Scientist: A phenylalanine stands out at this site, next to a proline in a loop of the target, 2-amino-4-hydroxy-6-hydroxymethyldihydropteridine pyrophosphokinase from Prevotellaceae.

The target sequence is: MSKKRQLILALGTNHHRQENMRLAQAHLHDLLRDIEFSSSALTAAIGEFPGTYLNCVGRATTSLMLCELQTKFKAIEASCGDSREKREAGCIEMDIDILKYGEERLHEADWDRAYIQRLLIELYSR

Our starting minibinder, the first reference, is: QEELARRIFEAQKRGALKVYPRLSKELLEIARDNLKENRGAPMLFVAAGEISQEFAEDMIAGYDEMIETVEARIEELSQ

Colleague: That pair is Phe49 and Pro50, which binder helices 1 and 3 meet. Helix 2 runs past the target's Asn14 to Arg17 and Glu85 to Cys91. All structures and outcomes here are computed, not measured.

Scientist: If we make E37Q in the binder, do we lose affinity?

Colleague: Yes, predicted affinity falls sharply. Glu37 hydrogen-bonds to the target's His16 backbone and rests against Arg17, whereas Gln only grazes them. The negative charge probably matters beside that arginine.

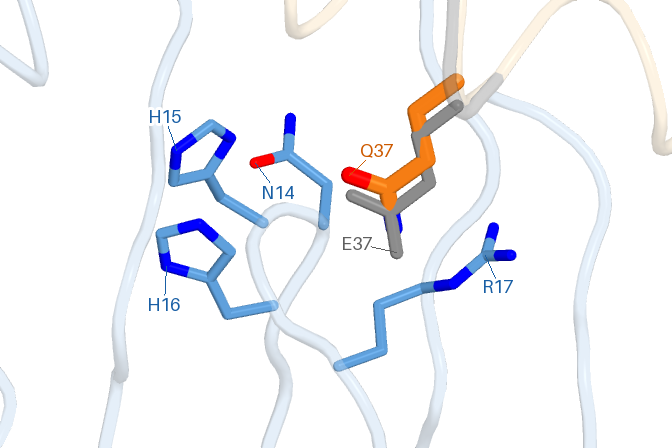
E37Q beside target residues Asn14 to Arg17, with the old side chain gray, the new one orange and the target blue. These views use one predicted model apiece and draw its polar contacts as dashes; the description keeps to bonds found in a majority of the models.

Scientist: If E37M were made, would binding suffer?

Colleague: Yes, badly, in the model, which cannot place this mutant reliably. Met offers neither Glu's charge nor its hydrogen-bonding oxygens.

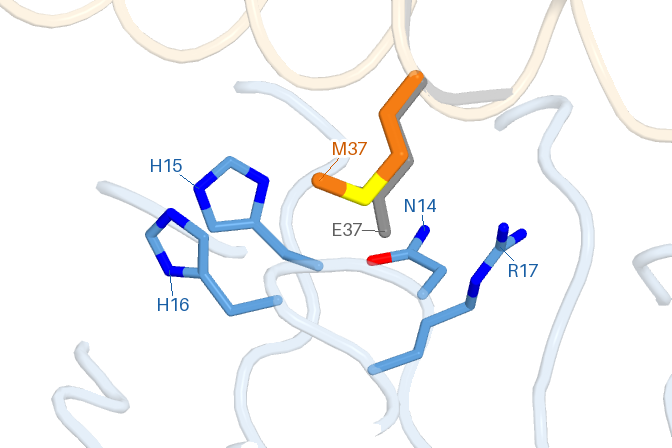
E37M with the target's His16 and Arg17.

Scientist: Would the L27Y mutant be preferred over the reference?

Colleague: No, the reference is predicted to bind far better. Leu and Tyr both lie against the target's Glu85 and Lys86, so the contacts leave this unexplained.

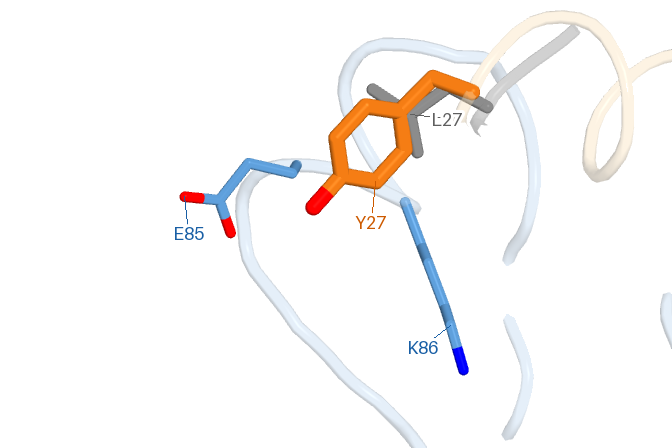
L27Y with the target's Glu85 and Lys86.

Scientist: How do F9L, N34R and Y63A together affect recognition?

Colleague: Predicted recognition suffers greatly, and the pose is uncertain. The binder's Phe9 and Tyr63 normally flank the target's Pro50, while Asn34 hydrogen-bonds to its Asn14 backbone and His15. No single replacement can be blamed.

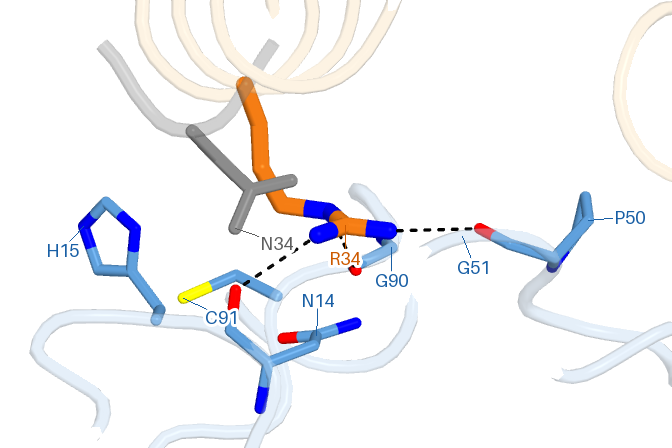
N34R with the target's Asn14 and His15.

Scientist: Do we lose affinity with Q12W, A31I and E37R?

Colleague: Yes, a great deal by prediction, with no dependable pose. Binder Gln12 normally hydrogen-bonds to the target's backbone at Ala45, Gly47 and Phe49, which Trp is unlikely to reproduce. Arg37 would also bring positive charge toward the target's Arg17. The individual effects, including Ile31's, are inseparable.

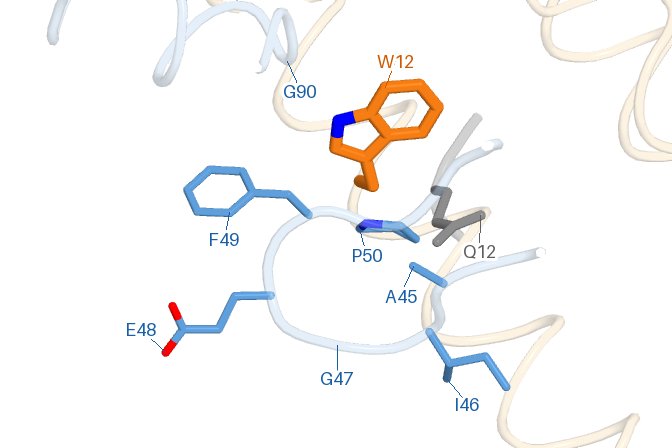
Q12W with the target loop from Ala45 to Pro50.

Scientist: Would binding suffer with N34K?

Colleague: Yes, modelled binding suffers severely. Lys keeps the hydrogen bonds to the target's Asn14 and His15, but sits near its Arg17. Repulsion may explain why the pose shifts and the binder's Phe9 leaves the target's Pro50.

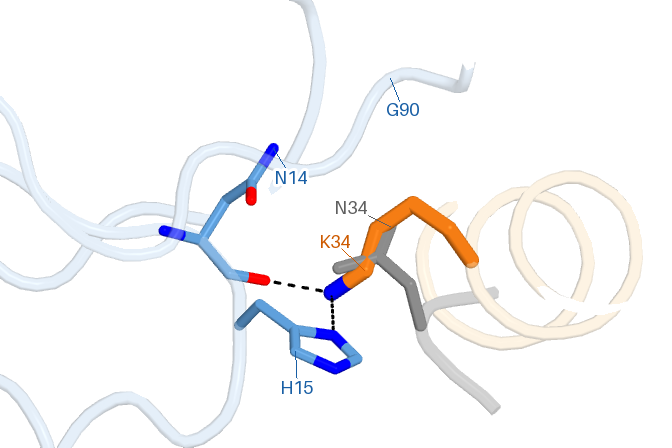
N34K with the target's Asn14, His15 and Gly90.

Scientist: Would L44I be preferred over the reference?

Colleague: No, neither is expected to bind better. Ile settles against the target's Leu42, which Leu only brushes, without an evident benefit.

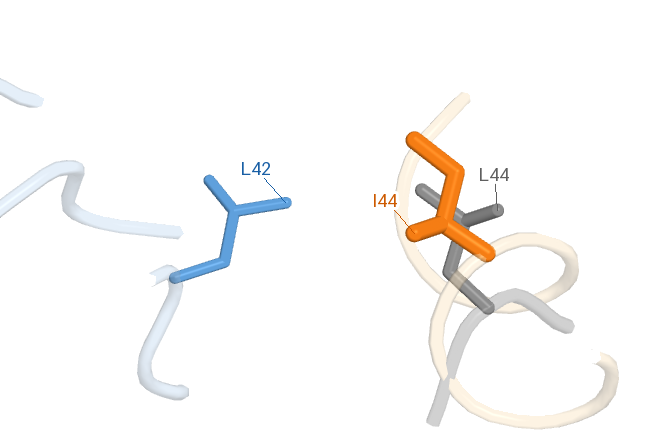
L44I with the target's Leu42.

Scientist: Help me understand the effect of N34L on recognition.

Colleague: Predicted recognition suffers, though less than with Lys. Leu contacts the target's Asn14, His15, Gly90 and Cys91 but cannot make Asn's hydrogen bonds. Together, the two mutants suggest that a neutral, polar side chain fits here.

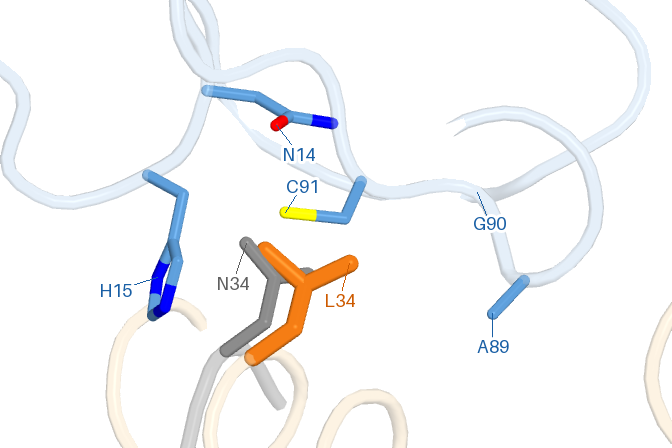
N34L with the target's Asn14, His15, Gly90 and Cys91.

Scientist: If we make I8L, F9D and L23A, do we lose affinity?

Colleague: Yes, computed affinity drops steeply, and no trustworthy pose emerges. Binder Ile8 hardly meets the target, but Phe9 covers its Pro50 and Leu23 its Ala89. Losing those nonpolar contacts could contribute, though neither is tested alone.

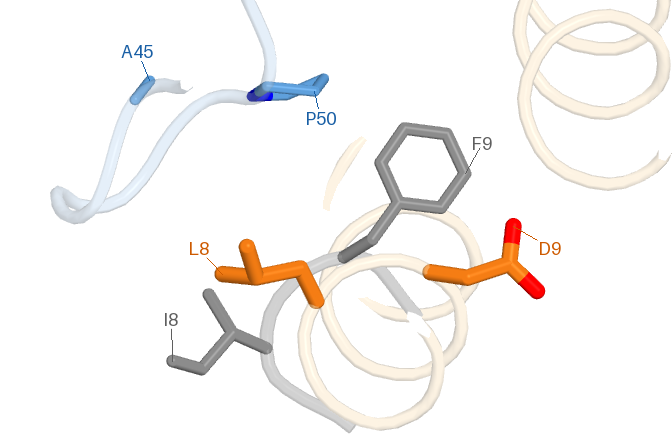
F9D and I8L, laid onto the earlier design's pose, with the target's Ala45 and Pro50.

Scientist: If F45Y were made, would binding suffer?

Colleague: Yes, heavily, according to the prediction. Tyr keeps Phe's contacts with the target's Leu42, Thr43, Ala44 and Thr52, and even adds a hydrogen bond to the Thr43 backbone. The contacts don't account for the loss.

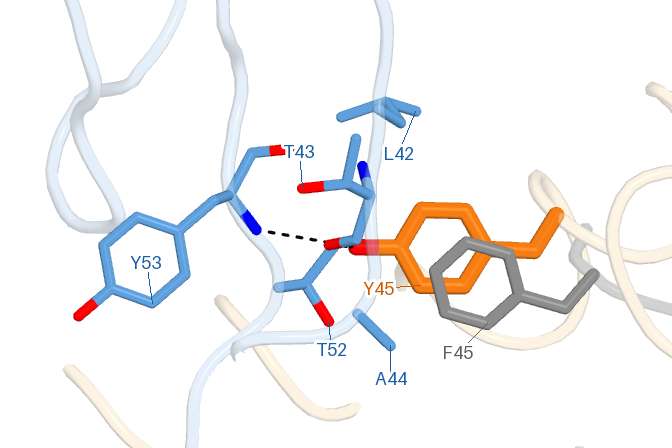
F45Y with the target's Leu42 to Ala44 and Thr52.

Scientist: Would E37I be preferred over the reference?

Colleague: No, the reference is far ahead in predicted binding, and the mutant's placement is unreliable. Like Gln and Met, Ile removes the acid beside the target's Arg17.

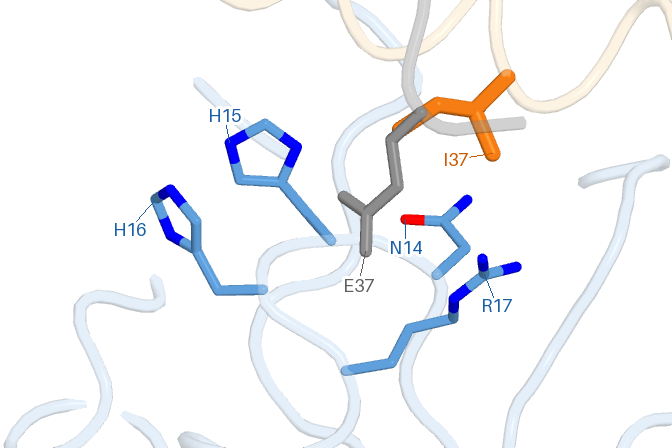
E37I with the target's His16 and Arg17.

Scientist: What does K13R do to recognition?

Colleague: It looks essentially the same in the model. Lys only skims the target's Pro50 and Arg makes no lasting contact, so little seems at stake.

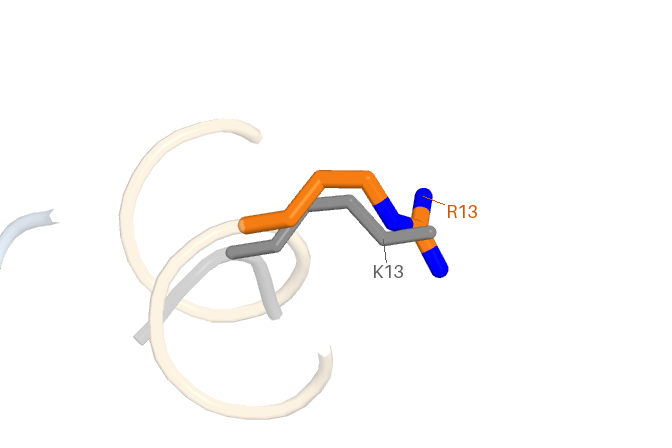
K13R, with no target residue close enough to draw.

Scientist: If we make Q12N, do we lose affinity?

Colleague: Yes, the predicted loss is large. Asn keeps the amide but is one carbon shorter, apparently too short to reach the target loop's backbone. Those hydrogen bonds vanish, and the binder's Ala16 and Val19 also lose the target's Phe49.

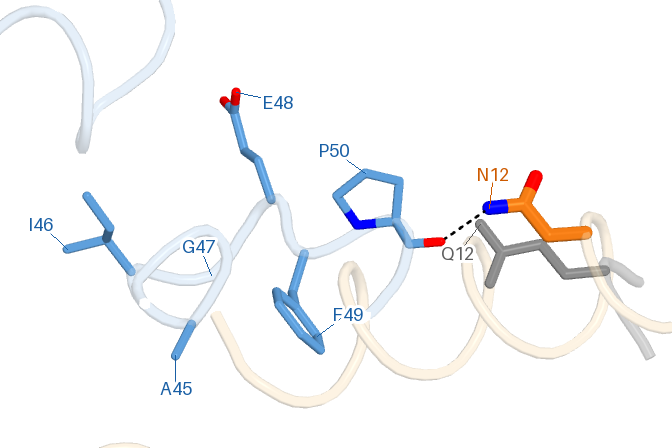
Q12N with the target's Ala45, Gly47, Phe49 and Pro50.

Scientist: Would binding suffer with A31V?

Colleague: No, predicted binding improves, making this the new reference. Ala grazes the target's Ala89, Val also grazes Cys91, and the binder's Asn34 now rests on Cys91. Snugger local packing may be responsible, though the contact changes are small.

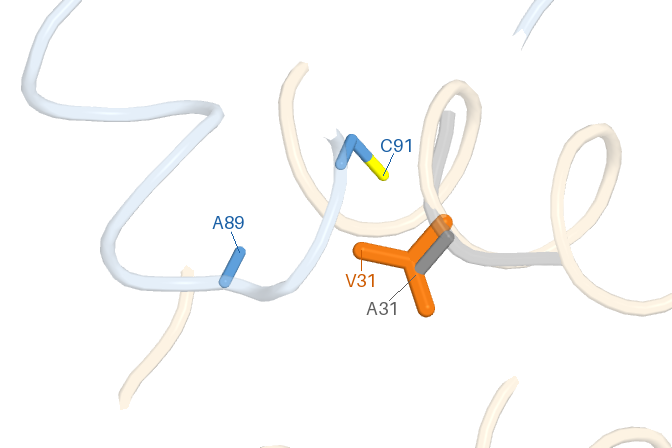
A31V with the target's Ala89 and Cys91.

Scientist: Would adding L27N, D33N and E37M be preferred over that reference?

Colleague: No, the reference is expected to bind much better, and this mutant has no convincing pose. Binder Leu27 normally lies on the target's Glu85 and Lys86, while Asp33 scarcely reaches His15. E37M fares badly alone in the starting design, so it may be enough to explain this.

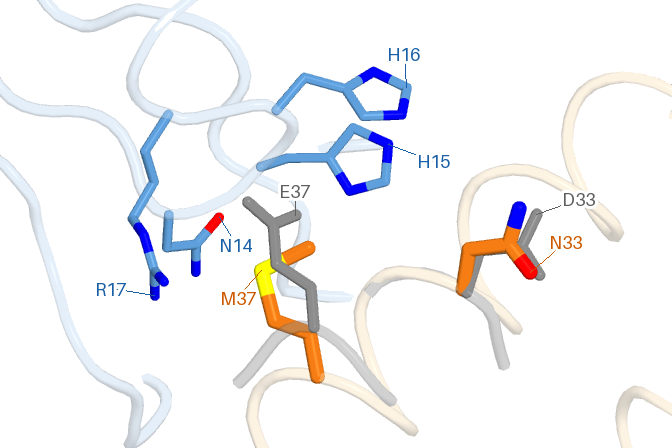
E37M and D33N with target residues Asn14 to Arg17.

Scientist: How does N38Y affect recognition?

Colleague: Modelled recognition improves, and this becomes the reference, with Val31 retained. Asn hydrogen-bonds to the target's Arg17 and the Asn14 and Thr52 backbones. Tyr bonds to both the backbone and side chain of Asn14 and lies against Gly51 and Thr52.

Nearby, binder Glu37 trades its His16 backbone bond for a salt bridge with the target's Arg17, while binder Asn34 loses its Asn14 bond and Cys91 contact. The ring's packing and the salt bridge plausibly outweigh the losses.

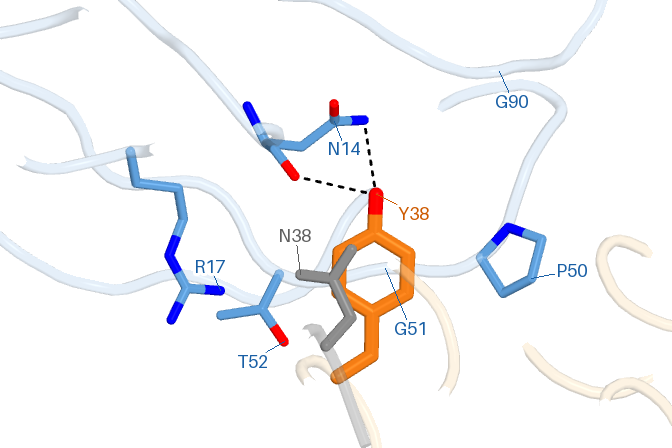
N38Y with the target's Asn14, Arg17, Gly51 and Thr52.

Scientist: If we add I8T, F9Y and D33E, do we lose affinity?

Colleague: No, we gain predicted affinity, and all three are kept. Position 8 has no stable target contact before or after, and Tyr9 sits on the target's Pro50 as Phe does. The longer Glu33 reaches the target's His16 and hydrogen-bonds to it, and binder Ala16 gains contact with Pro50. Any of the replacements could contribute.

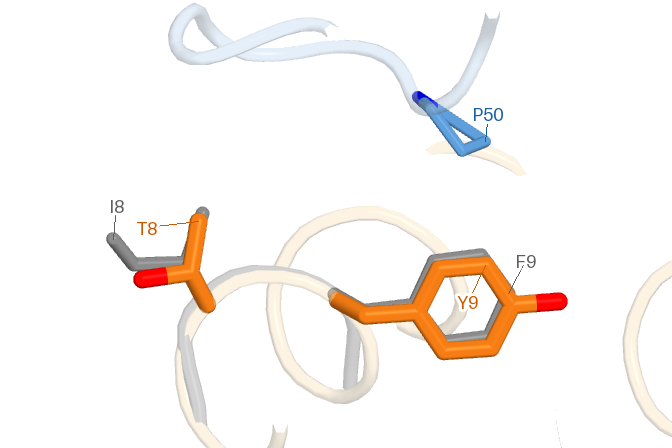
F9Y and I8T with the target's Pro50.

Scientist: Which design is best overall?

Colleague: That one, carrying I8T, F9Y, A31V, D33E and N38Y. It is predicted to bind far better than the start, with a confidently modelled interface.

Its sequence is: QEELARRTYEAQKRGALKVYPRLSKELLEIVRENLKEYRGAPMLFVAAGEISQEFAEDMIAGYDEMIETVEARIEELSQ

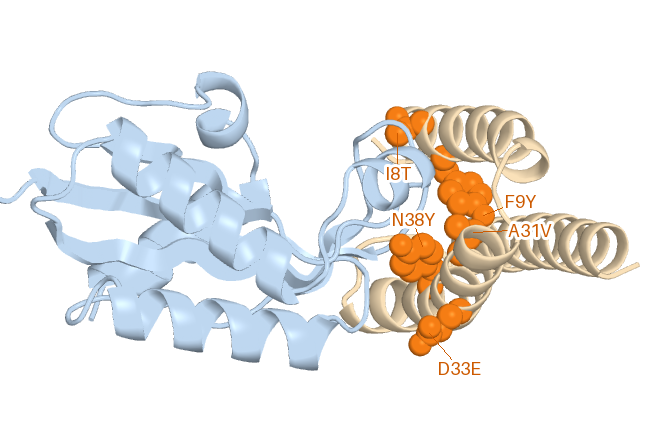
The final complex, with the target pale blue, the binder pale orange and side chains that differ from the start as orange spheres.

Scientist: So what does this target want from a binder?

Colleague: At the target's Ala45 to Pro50 loop, the predictions favor binder Gln12, long enough to hydrogen-bond to the backbone. The best design also surrounds Pro50 with Tyr9, Tyr63 and Met66, and meets Phe49 with Ala16, Val19 and Tyr20, though none of these is tested alone.

Facing the target's Asn14 to Arg17, they favor an acidic Glu37, a neutral, polar Asn34 and an aromatic Tyr38 that can hydrogen-bond, with Glu33 a possible help. Elsewhere they favor Leu27 on the target's Glu85 and Lys86, Val31 near Ala89 and Cys91, and Phe45 on Leu42 to Ala44. Binder positions 13 and 44 tolerate the conservative replacements tried.

They argue against shortening Gln12, removing the charge at 37, putting Lys or Leu at 34, and using Tyr at 27 or 45. An extra contact or hydrogen bond does not by itself mean better predicted binding.